Scientist: The target is an amidohydrolase from a Deltaproteobacteria bacterium, perhaps one domain of it. The site poses a mixed chemical problem: prolines, leucines and Phe79 make it greasy, while Arg67, Arg68 and Asp57 add charge. How does a 68-residue, three-helix binder satisfy both?
Target sequence: MTDARLPVIDADGHVTEPPTVWAEYVEEAYRGRAPRPALDEHGHPCQVVGDQIAMRDALLLTLGPERRFSGYTPRAGGFDPEARLVDLDSEGIDIAVLYPSVGLYFSDTDDVGLQAALCRGYNRWLADYCRAAPARLIGVAMLPLLDVEESVRELEHAVNRLGFRAAFARPNPYGGRPIHHPVYDPLWNCAETLGVPVAVHEGLSDTMPTLGRDRFENAAMRHVLSHPFEQMAACAGFVLAGVLERHPRLRVVFLESGCGWLPYWLERMDEHFETWGALMPLVRRPPSEYFRRQCMVSMDPGEAIVEAVVRHAGEDLLVWASDYPHPDATFPGAVTKTLGVLEAVPASVRRKILAENAARLYGLDLAAASAGARRARD
Starting binder: SRLSEETRKEVRELIEQAVELLNDPHPSPSDVIAWFELWEILMFLWTALDNDDDISEEELERVRKALS

A model of the two together, with the target as the first chain:
């Protein structure tokens, strides 16, 4: 009675794409140009996509806090769904919504055909991965935003045929076009019609335009800025450029940027609307009303600011995310760490943040997931 | 410099070997785990070379065995 199990949805977990994804799922013409390790002109290791270096200095961020050869083995749950289910059960996570690791850099090529082929291959691999437990392993569609028509076709396929529950976008400009550019309206209409959210997720790379790159050469410093600043800019784009006014049923979630910026950003946008709303004719209501109607943001494990965010922004706007199995994620113990910081909010709010908000956002069935978990324990 | 020129040369050669092995993937699950272990070896070697960090002979021997 007093220990009723809280349902838990991981709104932003990752797979770790093995090289067999490219070999088996990417069309033959593009396999030689898929993401791969290389050495640059100075003999430094890098990750390339097509002809472009996607990561060089940021590779050091792929190491855990122990940066020496320690016999570290990556968690098999990143690429083996049965191993994933064991790790989910050990953490008490009922559902994981799954994002790429290497696929974060598909946007780092300017080759439109390559980008599309990588997204198609990744999505079909992820569908096979998720098949091990369709009620618990939920896919997010990677989309080739350089080609909006192909993105619409791929999203329709991913949702209707693969059972995926969200559309992925980087917050950064694709081919010089910001995420709020009108060229994307057909894609937003598609997501709205299909009833799936747009999940905005940053990834540090050398190729995509990134706020802060003009000021900091150090990859760790750029990583501090890139995620919250790009997400704050994308949020402003969705609201202030009229995307949410034009698509009133579209839902958007901002992932892996913390939640602490949200009360500040909503207040700032509302204040500017009050003062200069006549200069922003695409905005028909206070910016915070669009956000509360249509948007959510994720909190990280151990993010102590969450109590203040709930107090100032409300209890319906937060989802929880583990970032498993990335080196900077907490595993094991992500749920326990999160419960520690959630002691400051009421039990009903803890249930919203850990499960109910994400279930509503992604359209997920907690009862079906709970039945699957009981069977696995048997 | 904390690394001798002989050690620096060997580390660069091991980095090249690791990159070559990483670009020749195998389809089985055990090959995938070994592939990710090679990635860890690559990052270890590069960090040591880039930071001019000391590498023990025991560490070098483990790397040599892992890449062979």
């Amino acid at each position: 009675m007093t220990d009723a199990r809280l349902p838990v949805i991981d709104a932003d977990g990752h797979v770790t794409e093995p090289p067999t994804v490219w070999a088996e799922y990417v069309e033959e013409a593009y396999r030689g140009r898929a993401p791969r390790p290389a050495l640059d002109e100075h003999g430094h290791p890098c990750q390339v996509v097509g002809d472009q270096i996607a990561m060089r200095d940021a590779l050091l961020l792929t190491l855990g806090p122990e940066r020496r050869f320690s016999g570290y083995t990556p968690r098999a749950g990143g690429f083996d769904p049965e191993a994933r289910l064991v790790d989910l059960d050990s953490e008490g996570i009922d559902i994981a919504v799954l994002y790429p690791s290497v696929g974060l850099y598909f946007s780092d090529t300017d080759d439109v055909g390559l980008q599309a082929a990588l997204c198609r291959g990744y999505n079909r691999w992820l569908a096979d991965y998720c098949r091990a437990a369709p009620a618990r392993l939920i896919g997010v569609a990677m989309l080739p935003l350089l080609d909006v028509e192909e993105s619409v076709r791929e999203l329709e396929h991913a949702v209707n045929r693969l059972g995926f529950r969200a559309a992925f976008a980087r917050p950064n400009p694709y081919g010089g076009r910001p995420i709020h550019h009108p060229v994307y309206d057909p894609l937003w209409n598609c997501a709205e019609t299909l009833g799936v959210p747009v999940a905005v997720h940053e990834g540090l790379s050398d190729t995509m335009p990134t706020l802060g790159r003009d000021r900091f050469e150090n990859a760790a410093m750029r990583h501090v800025l890139s995620h919250p600043f790009e997400q704050m800019a994308a949020c402003a784009g969705f609201v202030l450029a009229g995307v949410l006014e034009r698509h009133p049923r579209l839902r958007v979630v901002f992932l892996e940027s913390g939640c602490g910026w949200l009360p500040y950003w909503l207040e700032r946008m509302d204040e500017h609307f009050e003062t200069w709303g006549a200069l922003m004719p695409l905005v028909r209501r206070p910016p915070s009303e669009y956000f509360r109607r249509q948007c959510m943001v994720s909190m990280d494990p151990g993010e102590a600011i969450v109590e203040a965010v709930v107090r100032h922004a409300g209890e319906d706007l937060l989802v929880w995310a583990s970032d498993y199995p990335h080196p900077d994620a907490t595993f094991p113990g992500a749920v326990t760490k999160t419960l520690g910081v959630l002691e400051a909010v009421p039990a009903s709010v803890r249930r919203k943040i850990l499960a109910e908000n994400a279930a509503r956002l992604y359209g997920l069935d907690l009862a079906a997931a709970s039945a699957g978990a009981r069977r696995a324990r048997d | 410099s904390r690394l001798s020129e002989e050690t620096r040369k060997e580390v660069r050669e091991l980095i090249e070997q690791a990159v070559e092995l990483l670009n020749d993937p195998h389809p089985s699950p055990s090959d995938v785990i070994a592939w990710f272990e090679l990635w860890e070896i690559l990052m270890f070697l590069w960090t040591a070379l880039d930071n001019d960090d000391d590498i023990s002979e025991e560490e070098l021997e483990r790397v040599r065995k892992a890449l062979s």

Colleague: Take the changes one round at a time, each against the best design so far. The structures and the outcomes alike are computer predictions judged at the interface, not measurements.

Scientist: Round one pairs p.Glu40Gly with p.Thr47Ala, both on helix 2. Glu40 rests against the target's Tyr72; Thr47 grazes its Leu60 and Leu63. Do they raise, lower or preserve binding?

Colleague: Predicted to raise it, so both are carried forward. Gly40 now only grazes Tyr72, and Ala47 only Leu60. Contacts shrink, so they don't explain the gain.

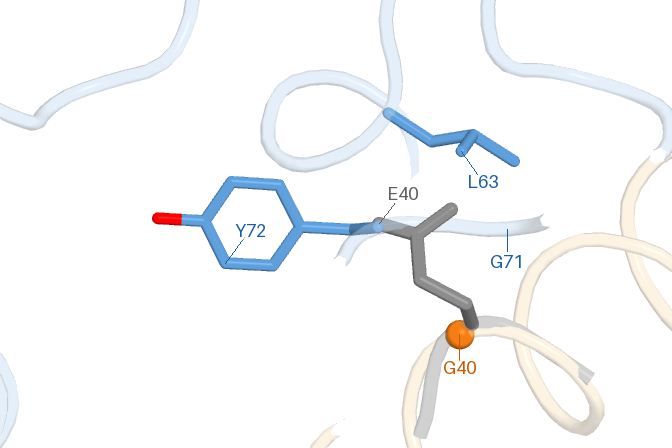
p.Glu40Gly near target Leu63, Gly71 and Tyr72, with the old side chain gray, the new one orange and the target's residues blue. Here and below, any dashes link polar atoms that lie close in one sampled model; a bond that most other predictions lack is treated as absent in the text.

Scientist: Next come p.Leu22Glu on helix 1, and p.Pro29Ile and p.Phe44Tyr on helix 2. Leu22 sits against target Pro37, Pro29 grazes Thr20 and Glu24, and Phe44 covers Arg68 and Phe69. Would they make the binder better?

Colleague: Probably not; it looks far worse, and the best design so far stands. Glu22 still meets Pro37, Ile29 loses its target contacts, and Tyr44 keeps Arg68 but not Phe69. Binder His26 gains Ala23, while Trp39 loses Pro37. A charged Glu22 probably suits greasy Pro37 poorly, though the three changes can't be separated.

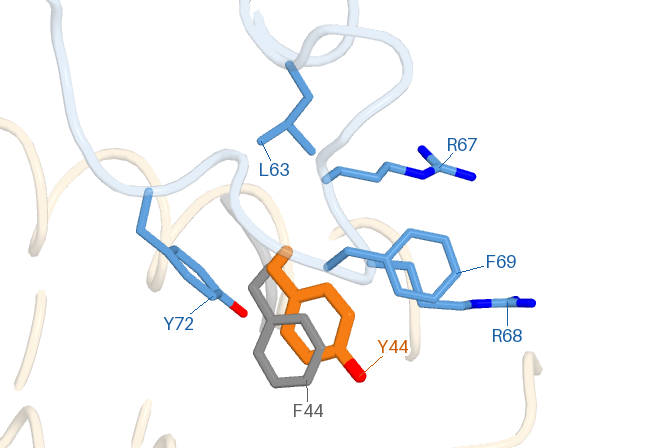
p.Phe44Tyr near target Leu63, Arg67, Arg68, Phe69 and Tyr72.

Scientist: Now p.His26Trp, in the loop after helix 1, with p.Trp46Phe on helix 2. His26 has no lasting target contact; Trp46 lies on the target's His44, Pro45 and Leu60. Would you expect this to help the binder engage?

Colleague: No, predicted engagement seems about unaffected, and neither change is kept. Trp26 brushes Thr20. Phe46 holds all three of Trp46's contacts and adds Asp57 and Leu59. Both residues at 46 are aromatic, which may be why the swap is tolerated.

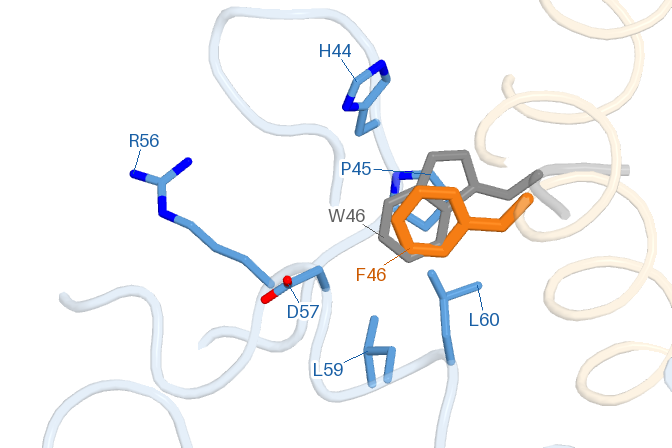
p.Trp46Phe near target His44, Pro45, Arg56, Asp57, Leu59 and Leu60.

Scientist: Sort this round into stronger, weaker or no change: p.Leu22Ile on helix 1, with p.Ile33Val and p.Glu37Ala on helix 2. Leu22 touches target Pro37, Ile33 touches Phe79, and Glu37 skims Thr73.

Colleague: Weaker binder, by prediction, so the best design so far is unchanged. Yet all three new residues keep the same target partners. Val33 is smaller than Ile, which may loosen the fit, but the listed contacts don't show it.

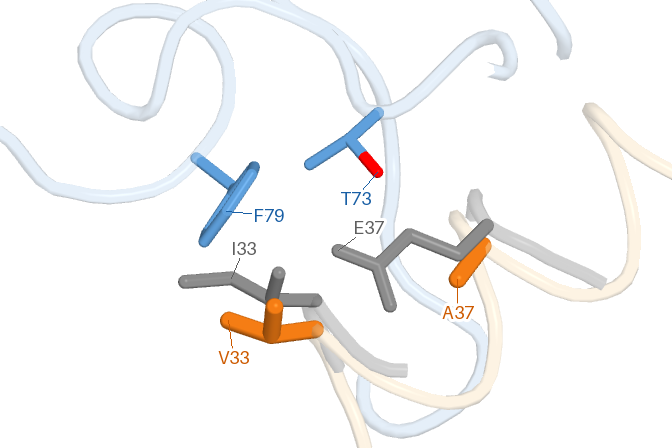
p.Ile33Val and p.Glu37Ala near target Thr73 and Phe79.

Scientist: How would you describe the impact of p.Asn23Leu, on helix 1, with p.Pro29Leu, on helix 2? Asn23 rests on target Pro37 and its side chain hydrogen-bonds to that residue's backbone. Pro29 skims Thr20 and Glu24.

Colleague: Negative, most likely; neither is adopted. Leu23 covers Arg36 and Pro37, and Leu29 reaches Phe79, so greasy contact grows. But leucine's side chain can't hydrogen-bond, and that loss is a plausible cause.

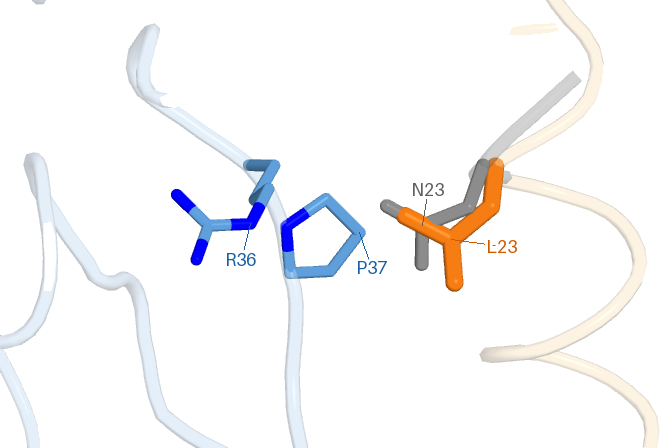
p.Asn23Leu near target Arg36 and Pro37.

Scientist: Round six makes three changes on helix 2: p.Val32Ile, p.Ile33Tyr and p.Ala48Ser. Val32 meets target Pro18 and Phe79, Ile33 meets Phe79, and Ala48 meets nothing lasting. How does this variant bind compared with the best design so far?

Colleague: It is predicted to bind about as the reference does, so the reference stays. Ile32 adds Thr20. Tyr33 adds Ala76 and Asp80, with a hydrogen bond to Asp80. Ser48 still touches nothing lasting. Elsewhere, Trp39 gains Pro74, while Met43 and Phe44 gain Tyr72. The contacts don't explain why so many additions bring no gain.

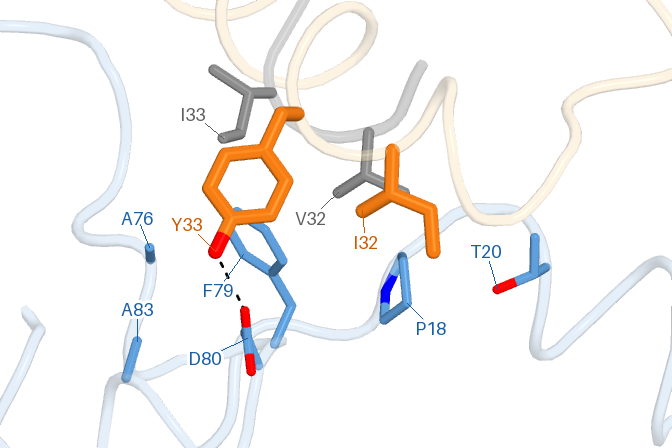
p.Val32Ile and p.Ile33Tyr near target Pro18, Thr20, Ala76, Phe79, Asp80 and Ala83.

Scientist: Consider p.Asn23Thr on helix 1, with p.Leu42Phe and p.Asp50Arg on helix 2. Asn23 has its contact and hydrogen bond at target Pro37, Leu42 sits on Pro45, and Asp50 lies against Leu60. Is binding raised, lowered or preserved?

Colleague: Lowered, in the predictions, and nothing is carried forward. Thr23 still touches Pro37 but loses the hydrogen bond. Phe42 adds Pro37 to Pro45, and Arg50 keeps Leu60 and forms a salt bridge with Asp57. The lost hydrogen bond may outweigh those gains, though the bundle hides each share.

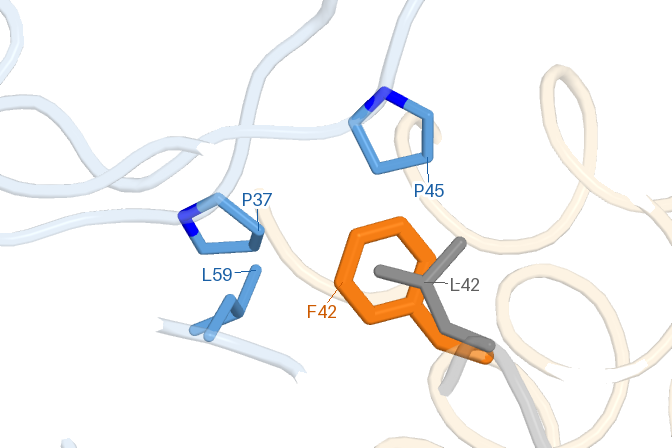
p.Leu42Phe near target Pro37, Pro45 and Leu59.

Scientist: Would two loop changes, p.Pro27Arg and p.Asp53Leu, make the binder better? Pro27 nestles against target Pro19, Thr20 and Ala23; Asp53 forms a salt bridge with Arg68.

Colleague: Probably not; it looks about unchanged, and the best design so far remains. Arg27 has no lasting target contact, and Leu53 leaves the salt bridge to lie against Arg67. The contacts don't explain how these losses come so cheaply.

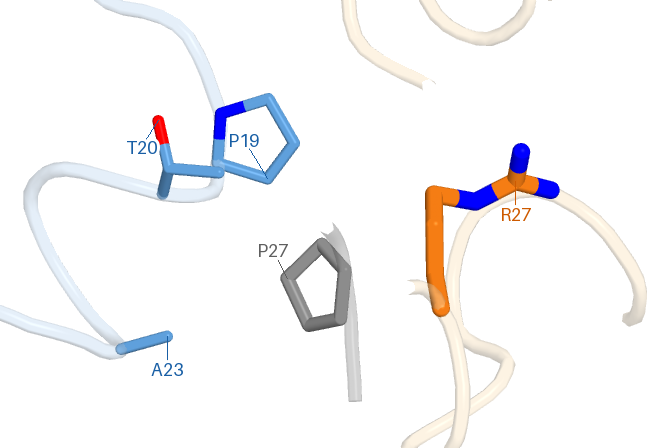
p.Pro27Arg near target Pro19, Thr20 and Ala23.

Scientist: Back on helix 2, would you expect p.Phe36Asn with p.Gly40Phe to help? Phe36 fills in against target Thr16, Pro18, Pro74 and Phe79, while Gly40 only skims Tyr72.

Colleague: No, it should hinder engagement badly, by prediction, and both are dropped. Asn36 keeps only Pro74. Phe40 gathers Leu63, Arg68, Phe69 and Tyr72, and binder Glu37 gains Phe69. Asn is likely too small and polar to replace Phe36 in that greasy patch, though Phe40 may share the blame.

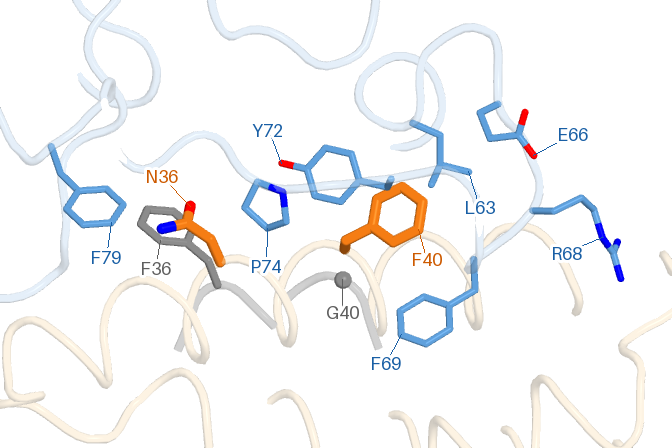
p.Phe36Asn and p.Gly40Phe near target Leu63, Glu66, Arg68, Phe69, Tyr72, Pro74 and Phe79.

Scientist: Another to sort into stronger, weaker or no change: p.Asn23His on helix 1 and p.Val32Ala on helix 2. Asn23 still has its two links to target Pro37; Val32 touches Pro18 and Phe79.

Colleague: Weaker binder, as modelled, so neither is kept. His23 retains both the contact and the hydrogen bond at Pro37. Ala32 keeps Phe79 but loses Pro18, probably because its side chain is smaller.

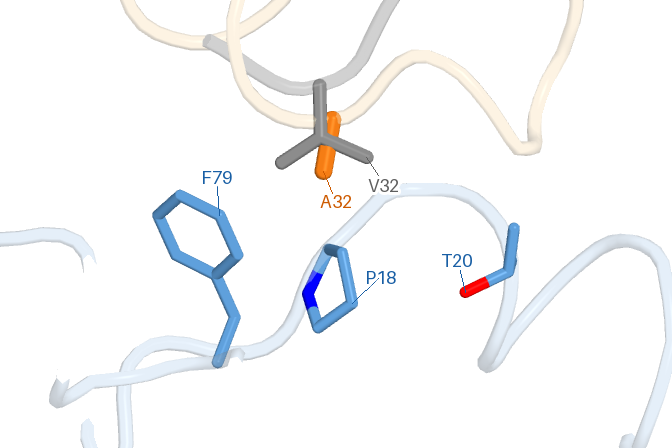
p.Val32Ala near target Pro18, Thr20 and Phe79.

Scientist: How would you describe the impact of p.Leu22Gln on helix 1, with p.Ile33Trp and p.Glu37Trp on helix 2? Leu22 touches target Pro37, Ile33 touches Phe79, and Glu37 skims Thr73.

Colleague: Strongly negative, most likely; the best design so far holds. Gln22 stays on Pro37, Trp33 adds Pro74 and Ala76 to Phe79, and Trp37 reaches Phe69. Binder Trp39 trades Pro37 for Gln47 and a hydrogen bond to Thr62, and Trp46 gains Asp57. The two bulky tryptophans may disturb the fit of their neighbours.

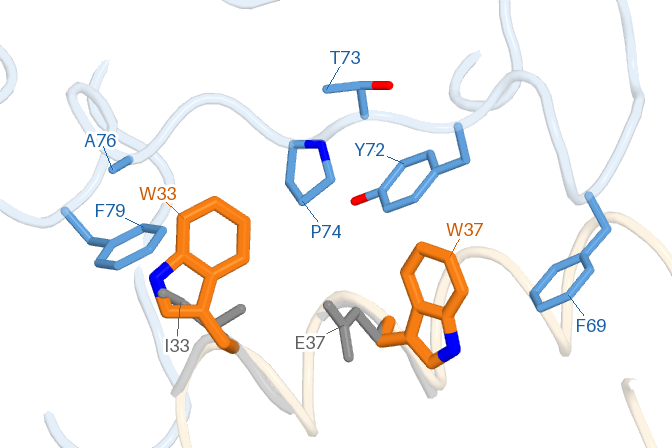
p.Ile33Trp and p.Glu37Trp near target Phe69, Tyr72, Thr73, Pro74, Ala76 and Phe79.

Scientist: Round twelve has p.Leu22Glu on helix 1, p.Asp53Leu in a loop and p.Arg62Met on helix 3. Leu22 sits on target Pro37, Asp53 pairs with Arg68, and Arg62 lies on Phe69. How does it bind compared with the best design so far?

Colleague: It is predicted to bind far more weakly than the reference, which stays. Glu22 still touches Pro37 and Met62 still covers Phe69, but Leu53 only skims Arg68. Binder His26 gains Ala23. Charge at 22 is again a suspect, since p.Asp53Leu was tolerated alongside p.Pro27Arg.

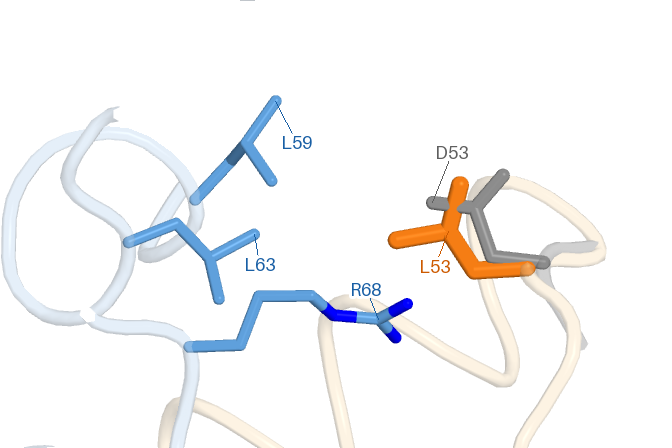
p.Asp53Leu near target Leu59, Leu63 and Arg68, with the old binder laid onto the new pose.

Scientist: Consider p.Trp46Phe again, now with p.Asp50Val on helix 2 and p.Val63Ile on helix 3. Trp46 covers target His44, Pro45 and Leu60, Asp50 lies on Leu60, and Val63 has no lasting contact. Raise, lower or preserve?

Colleague: Predicted to raise it, so all three join the best design so far. Phe46 keeps its partners and adds Asp57, Val50 just skims His44 and Leu60, and Ile63 reaches Phe69. The larger Ile63 probably helps cover that aromatic ring, but the changes aren't isolated.

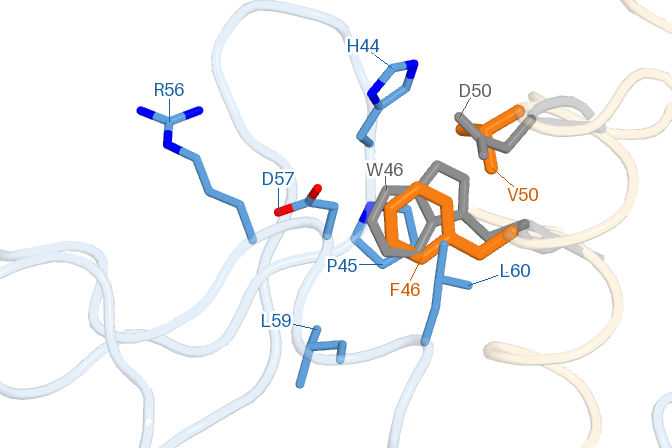
p.Trp46Phe and p.Asp50Val near target His44, Pro45, Arg56, Asp57, Leu59 and Leu60.

Scientist: Would p.Arg12Ala and p.Glu16Lys on helix 1, with p.Phe46Trp on helix 2, make the binder better? Arg12's side chain hydrogen-bonds to the backbone of target His42, Glu16 grazes Leu39, and Phe46 covers His44, Pro45, Asp57 and Leu60.

Colleague: Probably not; it looks about unchanged, and none is kept. Ala12 loses the hydrogen bond, Lys16 settles on Leu39, and Trp46 gives up Asp57. Binder Asn23 loses Pro37, while Trp35 gains Pro37, Trp39 gains Pro74 and Met43 gains Tyr72. Those gains may offset the losses.

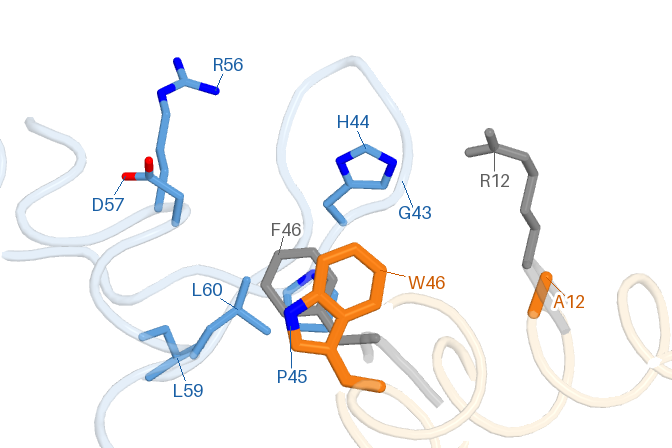
p.Phe46Trp and p.Arg12Ala near target Gly43, His44, Pro45, Arg56, Asp57, Leu59 and Leu60.

Scientist: So which design ends up best?

Colleague: The one from round thirteen, carrying Gly40, Ala47, Phe46, Val50 and Ile63. It is predicted to be far better than the start.
Final design: SRLSEETRKEVRELIEQAVELLNDPHPSPSDVIAWFELWGILMFLFAALVNDDDISEEELERIRKALS

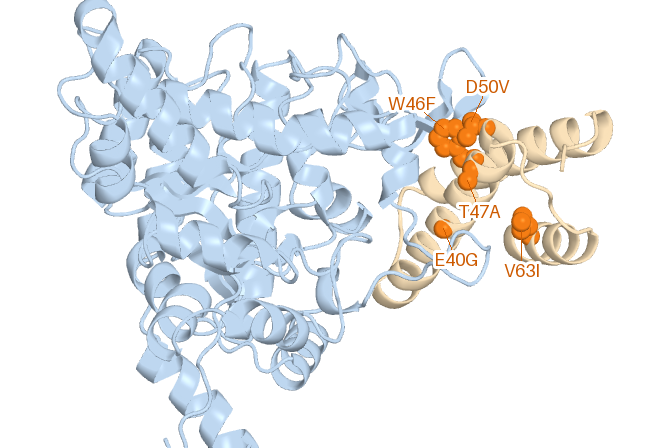
The whole final complex, target pale blue and binder pale orange, with the side chains that differ from the start as orange spheres.

Scientist: What does this target want from a binder?

Colleague: The predictions favor a greasy helix 2. Phe36 fills the patch around target Pro18, Pro74 and Phe79, and losing it goes with a large drop. Val32 and Ile33 flank it: Ile32 with Tyr33 is tolerated, while smaller residues, or Trp33, appear only in weaker variants. Position 46 wants an aromatic, Phe or Trp, over His44, Pro45 and Leu60.

On helix 1, keep Leu22 and Asn23 at Pro37. Every tested bundle that changes either is weaker, and both with Glu22 are far weaker. Asn23's hydrogen bond seems useful, but His23 keeps it in a variant that still loses.

Near the arginines, Phe44 covers Arg68 and Phe69, and Asp53 can pair with an arginine, though that pairing looks dispensable. Ile63 adds cover on Phe69. Small Gly40 sits in the better designs; Phe40 appears only beside the loss of Phe36, so its own effect is unclear. Above all, avoid charge at 22, a small polar residue at 36, and the assumption that more contacts mean tighter predicted binding.